# A nanobody against TFB5

A phenylalanine on a β-strand is the landmark of this site, with a pair of cysteines further along the strand and helices nearby. The target is General transcription and DNA repair factor IIH subunit TFB5 from Heterotrichida, and the binder is a nanobody. Every structure and binding outcome here is a computed prediction, not a measurement.

Target sequence: MVKKSEGIFICCDEPIKQYLRYLDQNHKFIIRDLGEGQLFIRQDAIKSVKEWVEEYLDQQTFRKPESANNFTN

Starting nanobody: QVQLQESGGGSVQAGGSLRLSCVASGSVGRIKEFDWYRQAPGKQRELVAGITEGGRPTYGDFVKGRFTISRDNAKNTVYLQMDSLKPEDTAVYYCAAWIPLVKGLALLYWGHGTQVTVSS

Predicted complex (target, then binder):
């Protein structure tokens, strides 16, 4: 079944935009790069994009909980 | 999904006033900020004013107290009161709505725009 592309605008910080452009090489979700942090992406990619960016940000800002120092009991 | 419809544009003489409206429909509960942008021919689209879910306004520097953004949550409507209009304010005015997804990433919905023309 062939669907017409429906798109949605997103806006993101520049490091996030570069990461999304890297992912687009394989996942093909960017319809148009609008410049200035704006992308027009396939609407069905929203959930995936959110999850990819969450993982990206978690890896950059992860800190162990303080309780991790006390797993001896 | 969100749909935005602007109204209230038109022609006025310098020094005049207009009130723009933007009605939001669809998944409006997720919207955290409404903005007004404007774009004159040959220029980039620029922020005029924004208003958060809690009603906190922000304004572009060129506004200098001449415009006021407000919202009516019961009607899902955002207003831009424009006073002391100048010919330089001539542009298409766009309503925009922001839905955050994660820090540094948001969905952005645009209205179709309403023309404002200010003659000297």
């Amino acid at each position: 079944m062939v669907k017409k592309s429906e798109g949605i605008f997103i806006c993101c910080d520049e490091p996030i935009k570069q990461y999304l452009r890297y992912l687009d090489q394989n996942h093909k979700f960017i319809i148009r790069d609008l410049g200035e942090g704006q992308l027009f992406i396939r609407q069905d990619a929203i959930k995936s994009v959110k999850e990819w960016v969450e993982e990206y940000l978690d890896q950059q800002t992860f800190r162990k909980p303080e309780s991790a120092n006390n797993f001896t009991n | 999904q969100v749909q935005l419809q602007e109204s209230g544009g038109g022609s006025v003489q310098a020094g005049g006033s207009l009130r723009l409206s933007c009605v939001a429909s669809g998944s409006v509960g997720r919207i955290k900020e409404f903005d007004w942008y404007r774009q004159a021919p040959g220029k980039q689209r620029e922020l005029v004013a924004g208003i958060t879910e809690g009603g906190r306004p922000t304004y572009g520097d060129f506004v200098k107290g001449r415009f006021t953004i407000s919202r009516d949550n019961a009607k899902n409507t955002v207003y831009l009161q424009m006073d002391s209009l100048k010919p330089e304010d001539t542009a298409v005015y766009y309503c925009a709505a922001w839905i955050p997804l994660v820090k540094g990433l948001a969905l952005l919905y645009w209205g179709h725009g309403t023309q404002v023309t200010v003659s000297s």

Numbering runs sequentially along each chain rather than following an antibody scheme. Initially, the binder's CDR3 loop lies along the strand, its Leu108, Ala106 and Gly104 making backbone hydrogen bonds to target Phe9, Cys11 and Asp13 respectively. Each round edits the binder and is compared with the incumbent, the best design so far.

## CDR3 along the strand

Round 1 makes p.Leu107Ala, a predicted loss. Leucine touches target Ile8 and Ile46, whereas alanine reaches only Ile8. The pose shifts and binder Leu101 picks up Ile46, apparently without making up for the lost hydrophobic bulk.

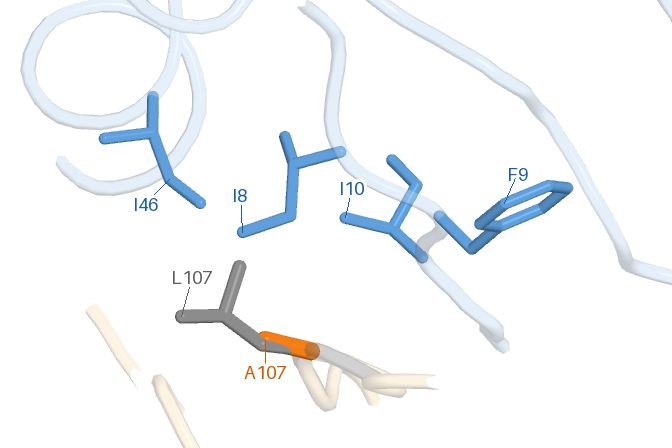
The p.Leu107Ala edit near target Ile8 and Ile46, with the old side chain gray, the new one orange and target residues blue. Throughout, dashed lines are the polar contacts of just the one model drawn; the text follows the consensus of the predictions, so the two can differ.

In round 2, p.Tyr109Ile leaves the prediction essentially unchanged. Both side chains rest against target Ile8, suggesting that this contact needs no aromatic ring. Tyrosine stays.

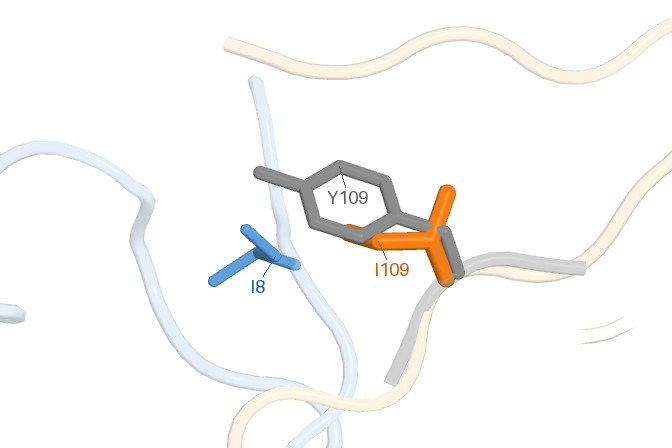
The p.Tyr109Ile edit beside target Ile8.

Round 3 tries p.Gly104Lys and gives a predicted loss. Lysine lies against target Asp13 and Ile16, and binder Leu101 gains Ile46, but the backbone hydrogen bond to Asp13 disappears. Glycine permits backbone angles that other residues resist, which may be what this bond requires.

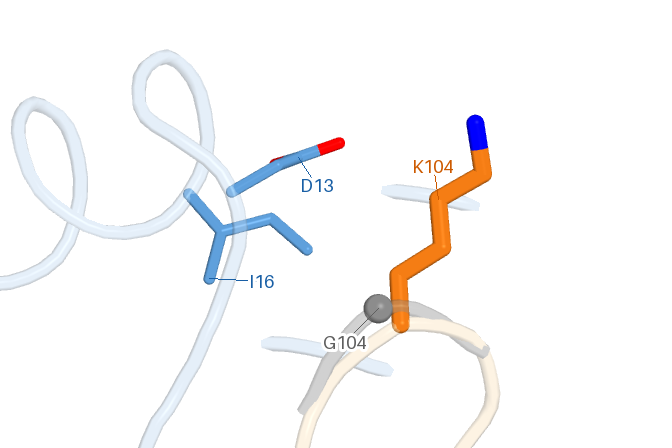
The p.Gly104Lys edit beside target Asp13 and Ile16.

Round 4 pairs p.Leu101Tyr with p.Gly104Leu, for a large predicted loss. The incumbent's Leu101 meets target Lys50 and its Gly104 bonds to Asp13, but the variant cannot be placed reliably. Either enlargement could be responsible.

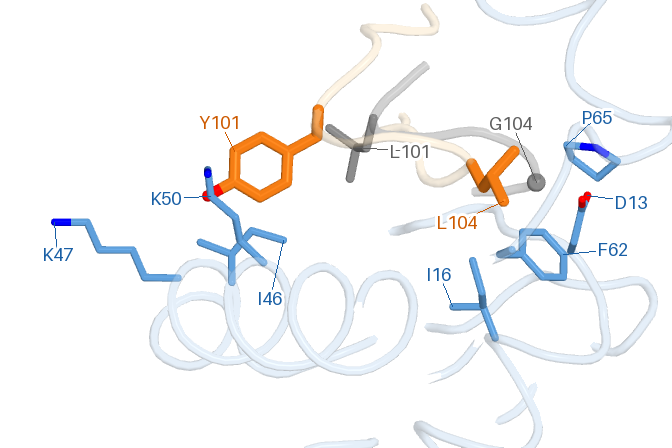
The p.Leu101Tyr and p.Gly104Leu edits, with target residues including Asp13, Ile16, Ile46 and Lys50.

## Between strand and helix

With p.Leu105Trp, round 5 brings a large predicted loss. Leucine sits among target Ile10, Cys12 and Val53, where strand meets helix. The tryptophan variant has no dependable binding geometry, plausibly because its rigid rings overfill this hydrophobic recess.

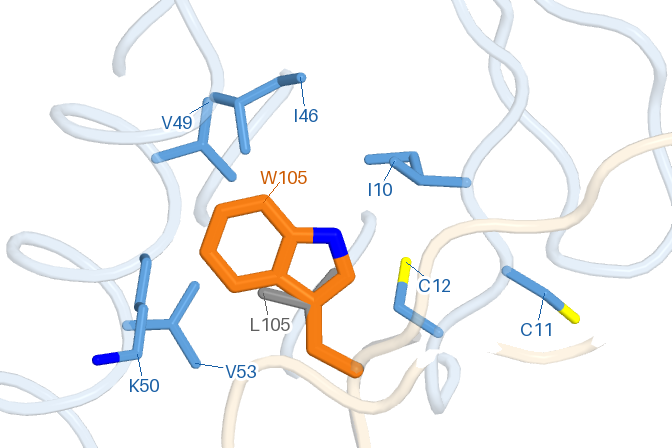
The p.Leu105Trp variant overlaid on the earlier pose, near target Ile10, Cys12 and Val53.

Round 6 combines p.Leu105Val with p.Leu107Ala, and the result is a predicted gain. Valine keeps leucine's partners and adds target Ile16, while alanine again holds only Ile8. As the pose shifts, binder Trp98 gains target Phe9 and Ile10, binder Leu101 gains Ile46, and framework Trp110 leaves Phe9.

Since the alanine edit alone was a loss, valine seems to make the difference, perhaps by letting the loop seat more snugly, though it is never tested alone. Both edits enter the incumbent.

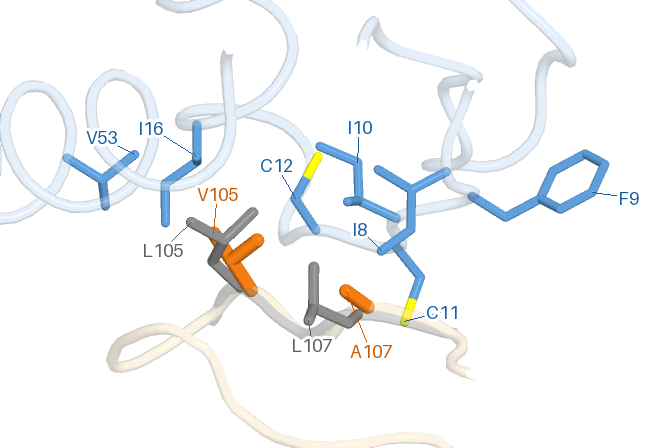
The p.Leu105Val and p.Leu107Ala edits, with target Ile8, Ile10, Cys12, Ile16 and Val53.

In round 7, p.Val102Met and p.Tyr109Ile together produce a large predicted loss. Valine lies against target Lys50, Val53 and Glu54, and tyrosine against Ile8, but the variant's position is uncertain. The longer methionine is the likelier culprit, although isoleucine's earlier neutral result came in a different background.

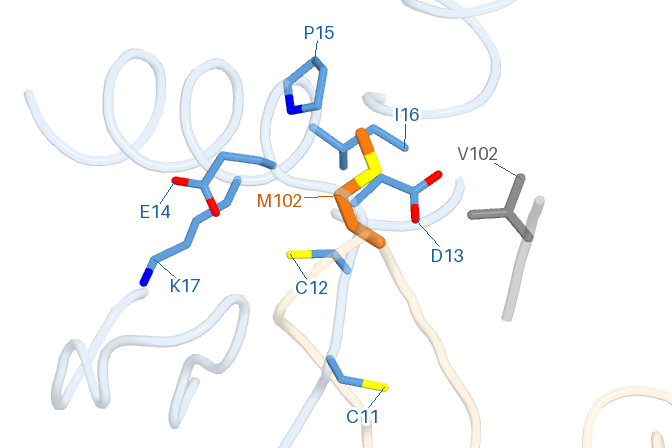
The p.Val102Met variant overlaid on the earlier pose, with target residues Cys11 to Lys17.

Round 8 introduces p.Gly104Leu and p.Tyr109Phe, another large predicted loss. No trustworthy pose shows what becomes of the bond to target Asp13 or the contact with Ile8. Removing a hydroxyl is the milder change, so suspicion falls on replacing glycine.

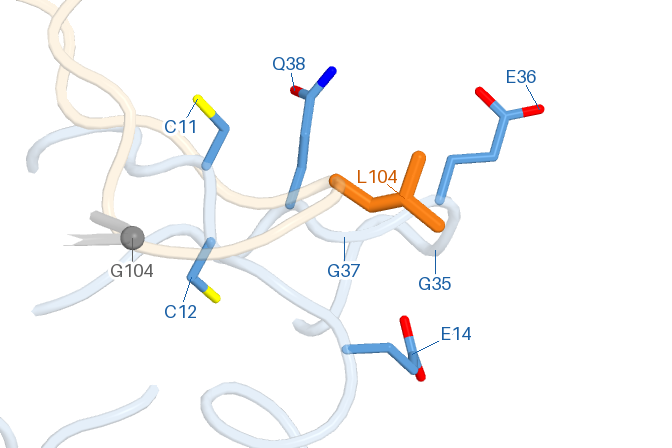
The p.Gly104Leu variant overlaid on the earlier pose, near target Cys11, Cys12 and Glu14.

## CDR1 and the edges of the site

Round 9 reverses a charge in CDR1 with p.Glu33Arg and yields a predicted gain. Neither residue touches the target consistently, so the contacts do not explain the result. Arginine is carried forward.

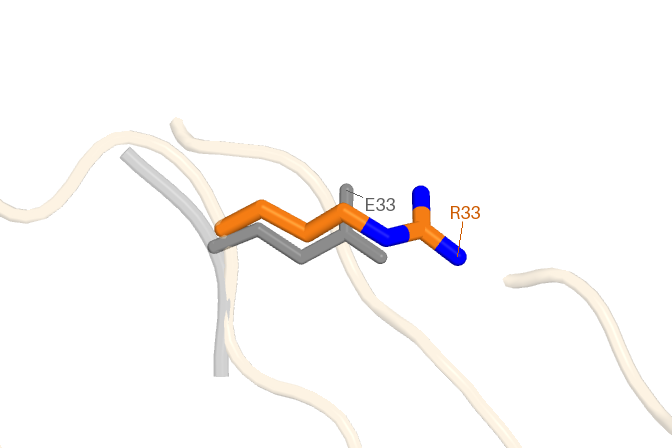
The p.Glu33Arg edit, with no target residue close enough to draw.

A predicted loss follows p.Trp98Tyr and p.Lys103Pro in round 10. Tryptophan spans target Phe9, Ile10 and Cys11, while tyrosine keeps only Cys11, and binder Trp110 returns to Phe9. Proline settles against target Leu57, which lysine only grazes along with Ile16 and Val53. Reduced strand coverage or a stiffer loop could each contribute.

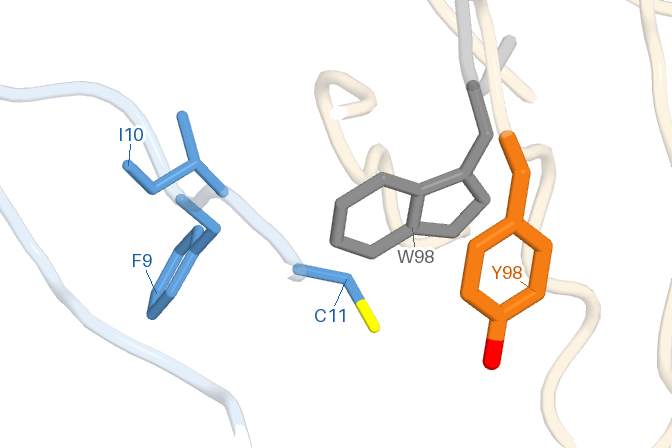
The p.Trp98Tyr edit beside target Phe9, Ile10 and Cys11.

Round 11 tests p.Lys103Arg, with no appreciable predicted change. Both long, positive side chains merely brush target Ile16, Val53 and Leu57, consistent with a peripheral position. Lysine remains.

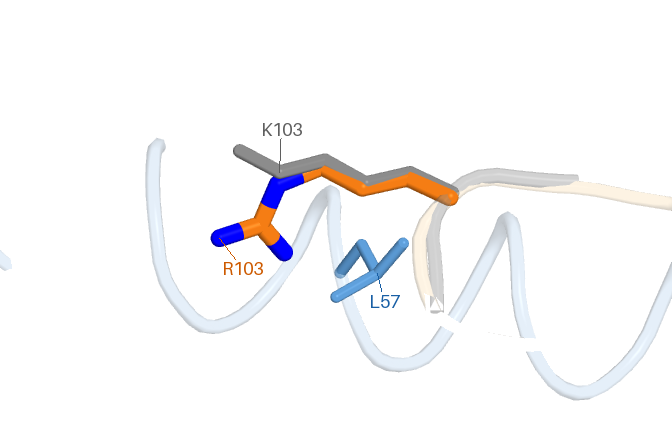
The p.Lys103Arg edit near target Leu57.

## The target's C-terminal segment and the CDR3 tip

In round 12, p.Pro100Leu and p.Ala106Val deliver a predicted gain. Leucine skims target Thr72 and Asn73, where proline had no stable partner. Valine retains the backbone bond to Cys11 and adds contact with Phe71 and Thr72, while binder Trp98 lets go of Ile10.

Valine's branched, nonpolar side chain suits both strand geometry and an aromatic neighbour, but the credit cannot be divided between the edits. Both are kept. In this incumbent, binder Gly104 also bonds to the backbone of target Thr72.

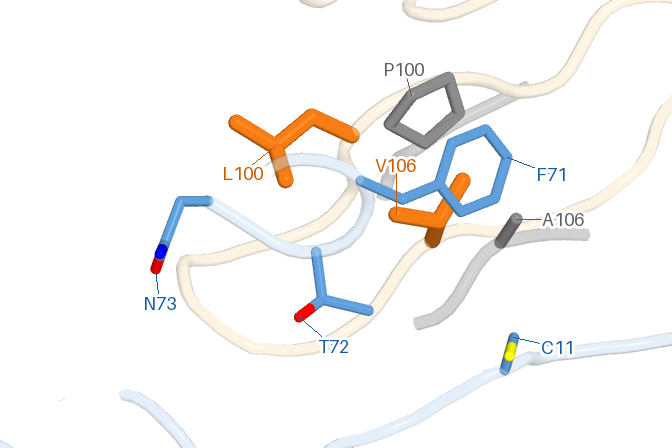
The p.Pro100Leu and p.Ala106Val edits, with target Cys11, Phe71, Thr72 and Asn73.

Round 13 applies p.Arg33Thr and p.Gly104Leu, at a large predicted loss. Threonine lacks arginine's glancing contact with target Phe71, and leucine trades the backbone bonds to Asp13 and Thr72 for contact with Ile16. The pose moves, separating binder Trp98 from Phe9 and binder Ala107 from Ile8. The broken bonds probably matter, though neither edit is isolated.

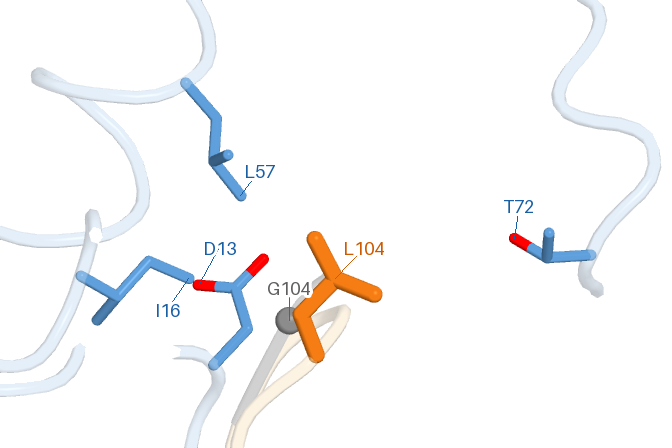
The p.Gly104Leu edit among target Asp13, Ile16, Leu57 and Thr72.

For p.Lys32Pro with p.Gly104His, round 14 returns a predicted loss. In CDR1, lysine hydrogen-bonds to the backbone of target Asn70 and Asn73 and leans on Phe71; proline does none of this. Histidine touches Asp13 and Ile16 and hydrogen-bonds to Asp13, but glycine's backbone pairing is gone. Binder Val102 gains target Glu54, yet the new contacts seem insufficient compensation.

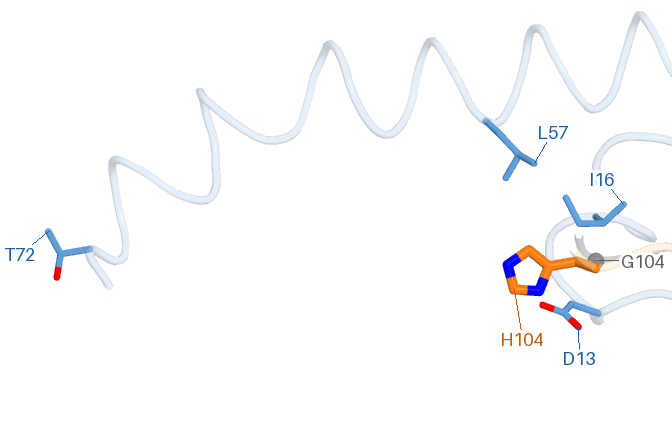
The p.Gly104His edit among target Asp13, Ile16, Leu57 and Thr72.

## The helix face and the strand

Round 15 makes p.Val102Tyr, and the predicted loss is large. Tyrosine keeps valine's contacts with target Lys50 and Val53 and adds Glu54 and Leu57, but binder Leu101 loses Lys50. The bulky ring may disturb how the loop sits against the helix: more contact need not mean a better fit.

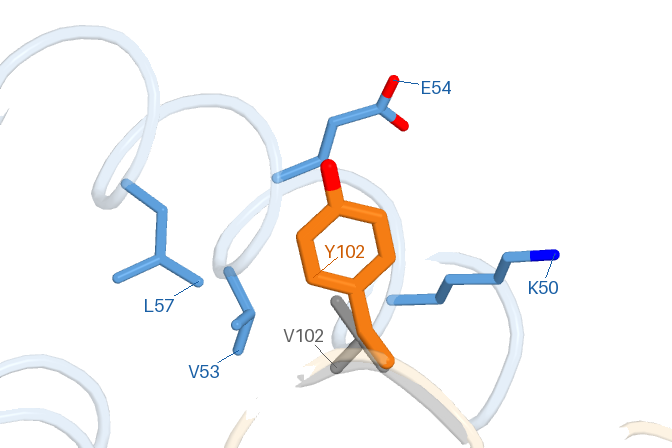
The p.Val102Tyr edit against target Lys50, Val53, Glu54 and Leu57.

Round 16 joins p.Arg33Lys to p.Val105Thr, giving a large predicted loss. Arginine only grazes target Phe71, whereas valine nestles among Ile10, Cys12, Ile16 and Val53; the variant finds no convincing placement. Threonine has valine's shape but brings a hydroxyl into nonpolar surroundings, a plausible cause that the paired edit leaves unproven.

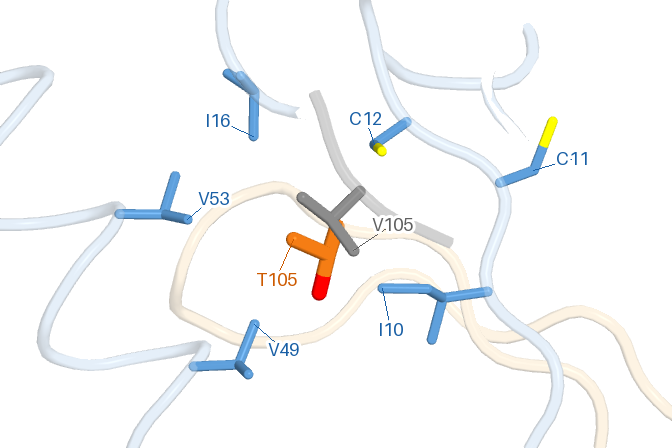
The p.Val105Thr variant overlaid on the earlier pose, near target Ile10, Cys12, Ile16 and Val53.

In round 17, p.Trp98Phe and p.Leu108Phe lead to a large predicted loss. Tryptophan covers target Phe9, Cys11 and Phe71, but its smaller replacement holds no lasting contact. Position 108 keeps its backbone bond and packing with Phe9, while binder Ala107 loses Ile8. The contacts point toward position 98, without clearing the other edit.

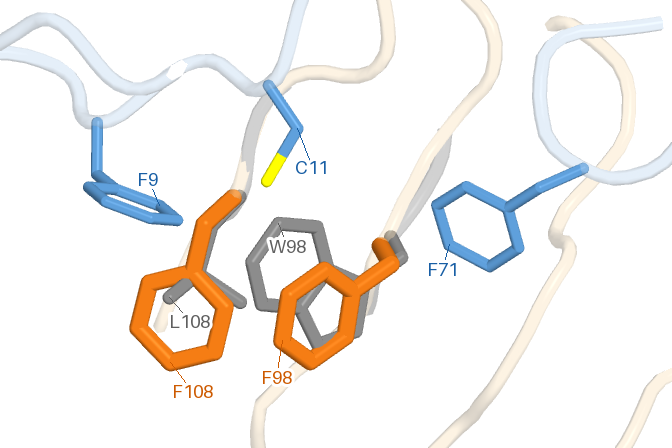
The p.Trp98Phe and p.Leu108Phe edits, with target Phe9, Cys11 and Phe71.

Round 18 tests p.Gly104Val, a large predicted loss. Valine touches target Asp13 and Ile16 but forfeits the backbone bonds to Asp13 and Thr72. Binder Val102 gains Glu54, and binder Leu101 loses Lys50. This single edit supports the inference that position 104 contributes through its backbone, which a side chain disrupts.

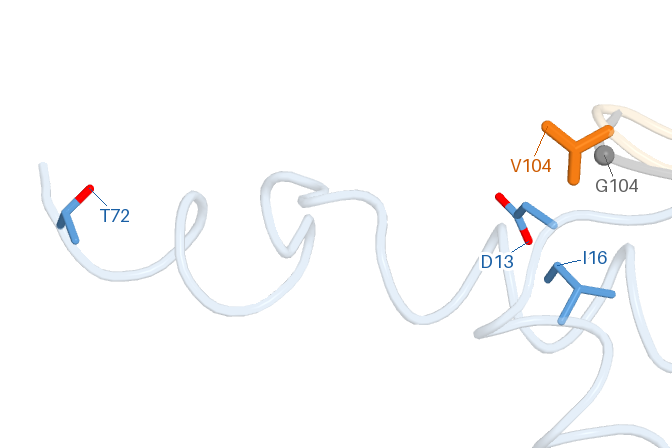
The p.Gly104Val edit beside target Asp13, Ile16 and Thr72.

## What the target wants

The best design is the incumbent from round 12, carrying p.Glu33Arg, p.Pro100Leu, p.Leu105Val, p.Ala106Val and p.Leu107Ala. It shows a large predicted gain over the start, with a confidently modelled interface.

Final nanobody: QVQLQESGGGSVQAGGSLRLSCVASGSVGRIKRFDWYRQAPGKQRELVAGITEGGRPTYGDFVKGRFTISRDNAKNTVYLQMDSLKPEDTAVYYCAAWILLVKGVVALYWGHGTQVTVSS

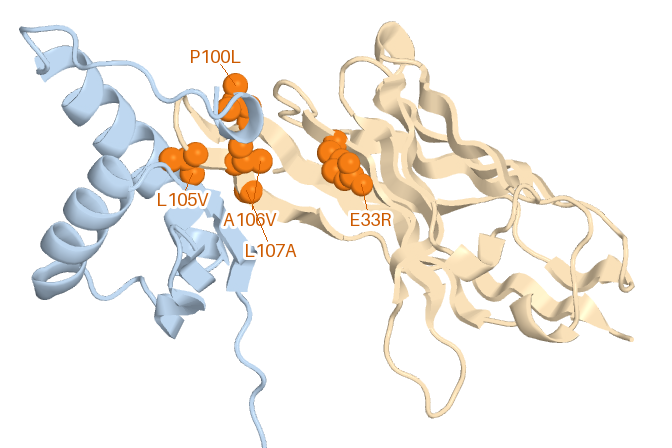
The whole final complex, with the target pale blue, the binder pale orange and side chains that differ from the start as orange spheres.

The predictions favor a CDR3 whose Leu108, Val106 and Gly104 pair with the backbone of target Phe9, Cys11 and Asp13. They favor compact, nonpolar side chains around that pairing: binder Val105 between strand and helix, Val102 against target Lys50 and Val53, and Val106 against Phe71 and Thr72. Binder Leu101 covers target Ile46 and Lys50, and Ala107 is accepted alongside Val105.

Further out, the favored design uses the broad ring of Trp98 to span target Phe9, Cys11 and Phe71, and Lys32 to hydrogen-bond to the C-terminal backbone. Arginine is preferred to glutamate at binder position 33, for reasons unclear. Positions 103 and 109 each tolerate a substitution, though binder Lys103 ends up near the like charge of target Arg63.

The predictions argue against replacing binder Gly104 or placing bulky aromatics at 102 or 105. Less certainly, because those edits came in pairs, they also discourage a polar group at 105 and a smaller ring at 98.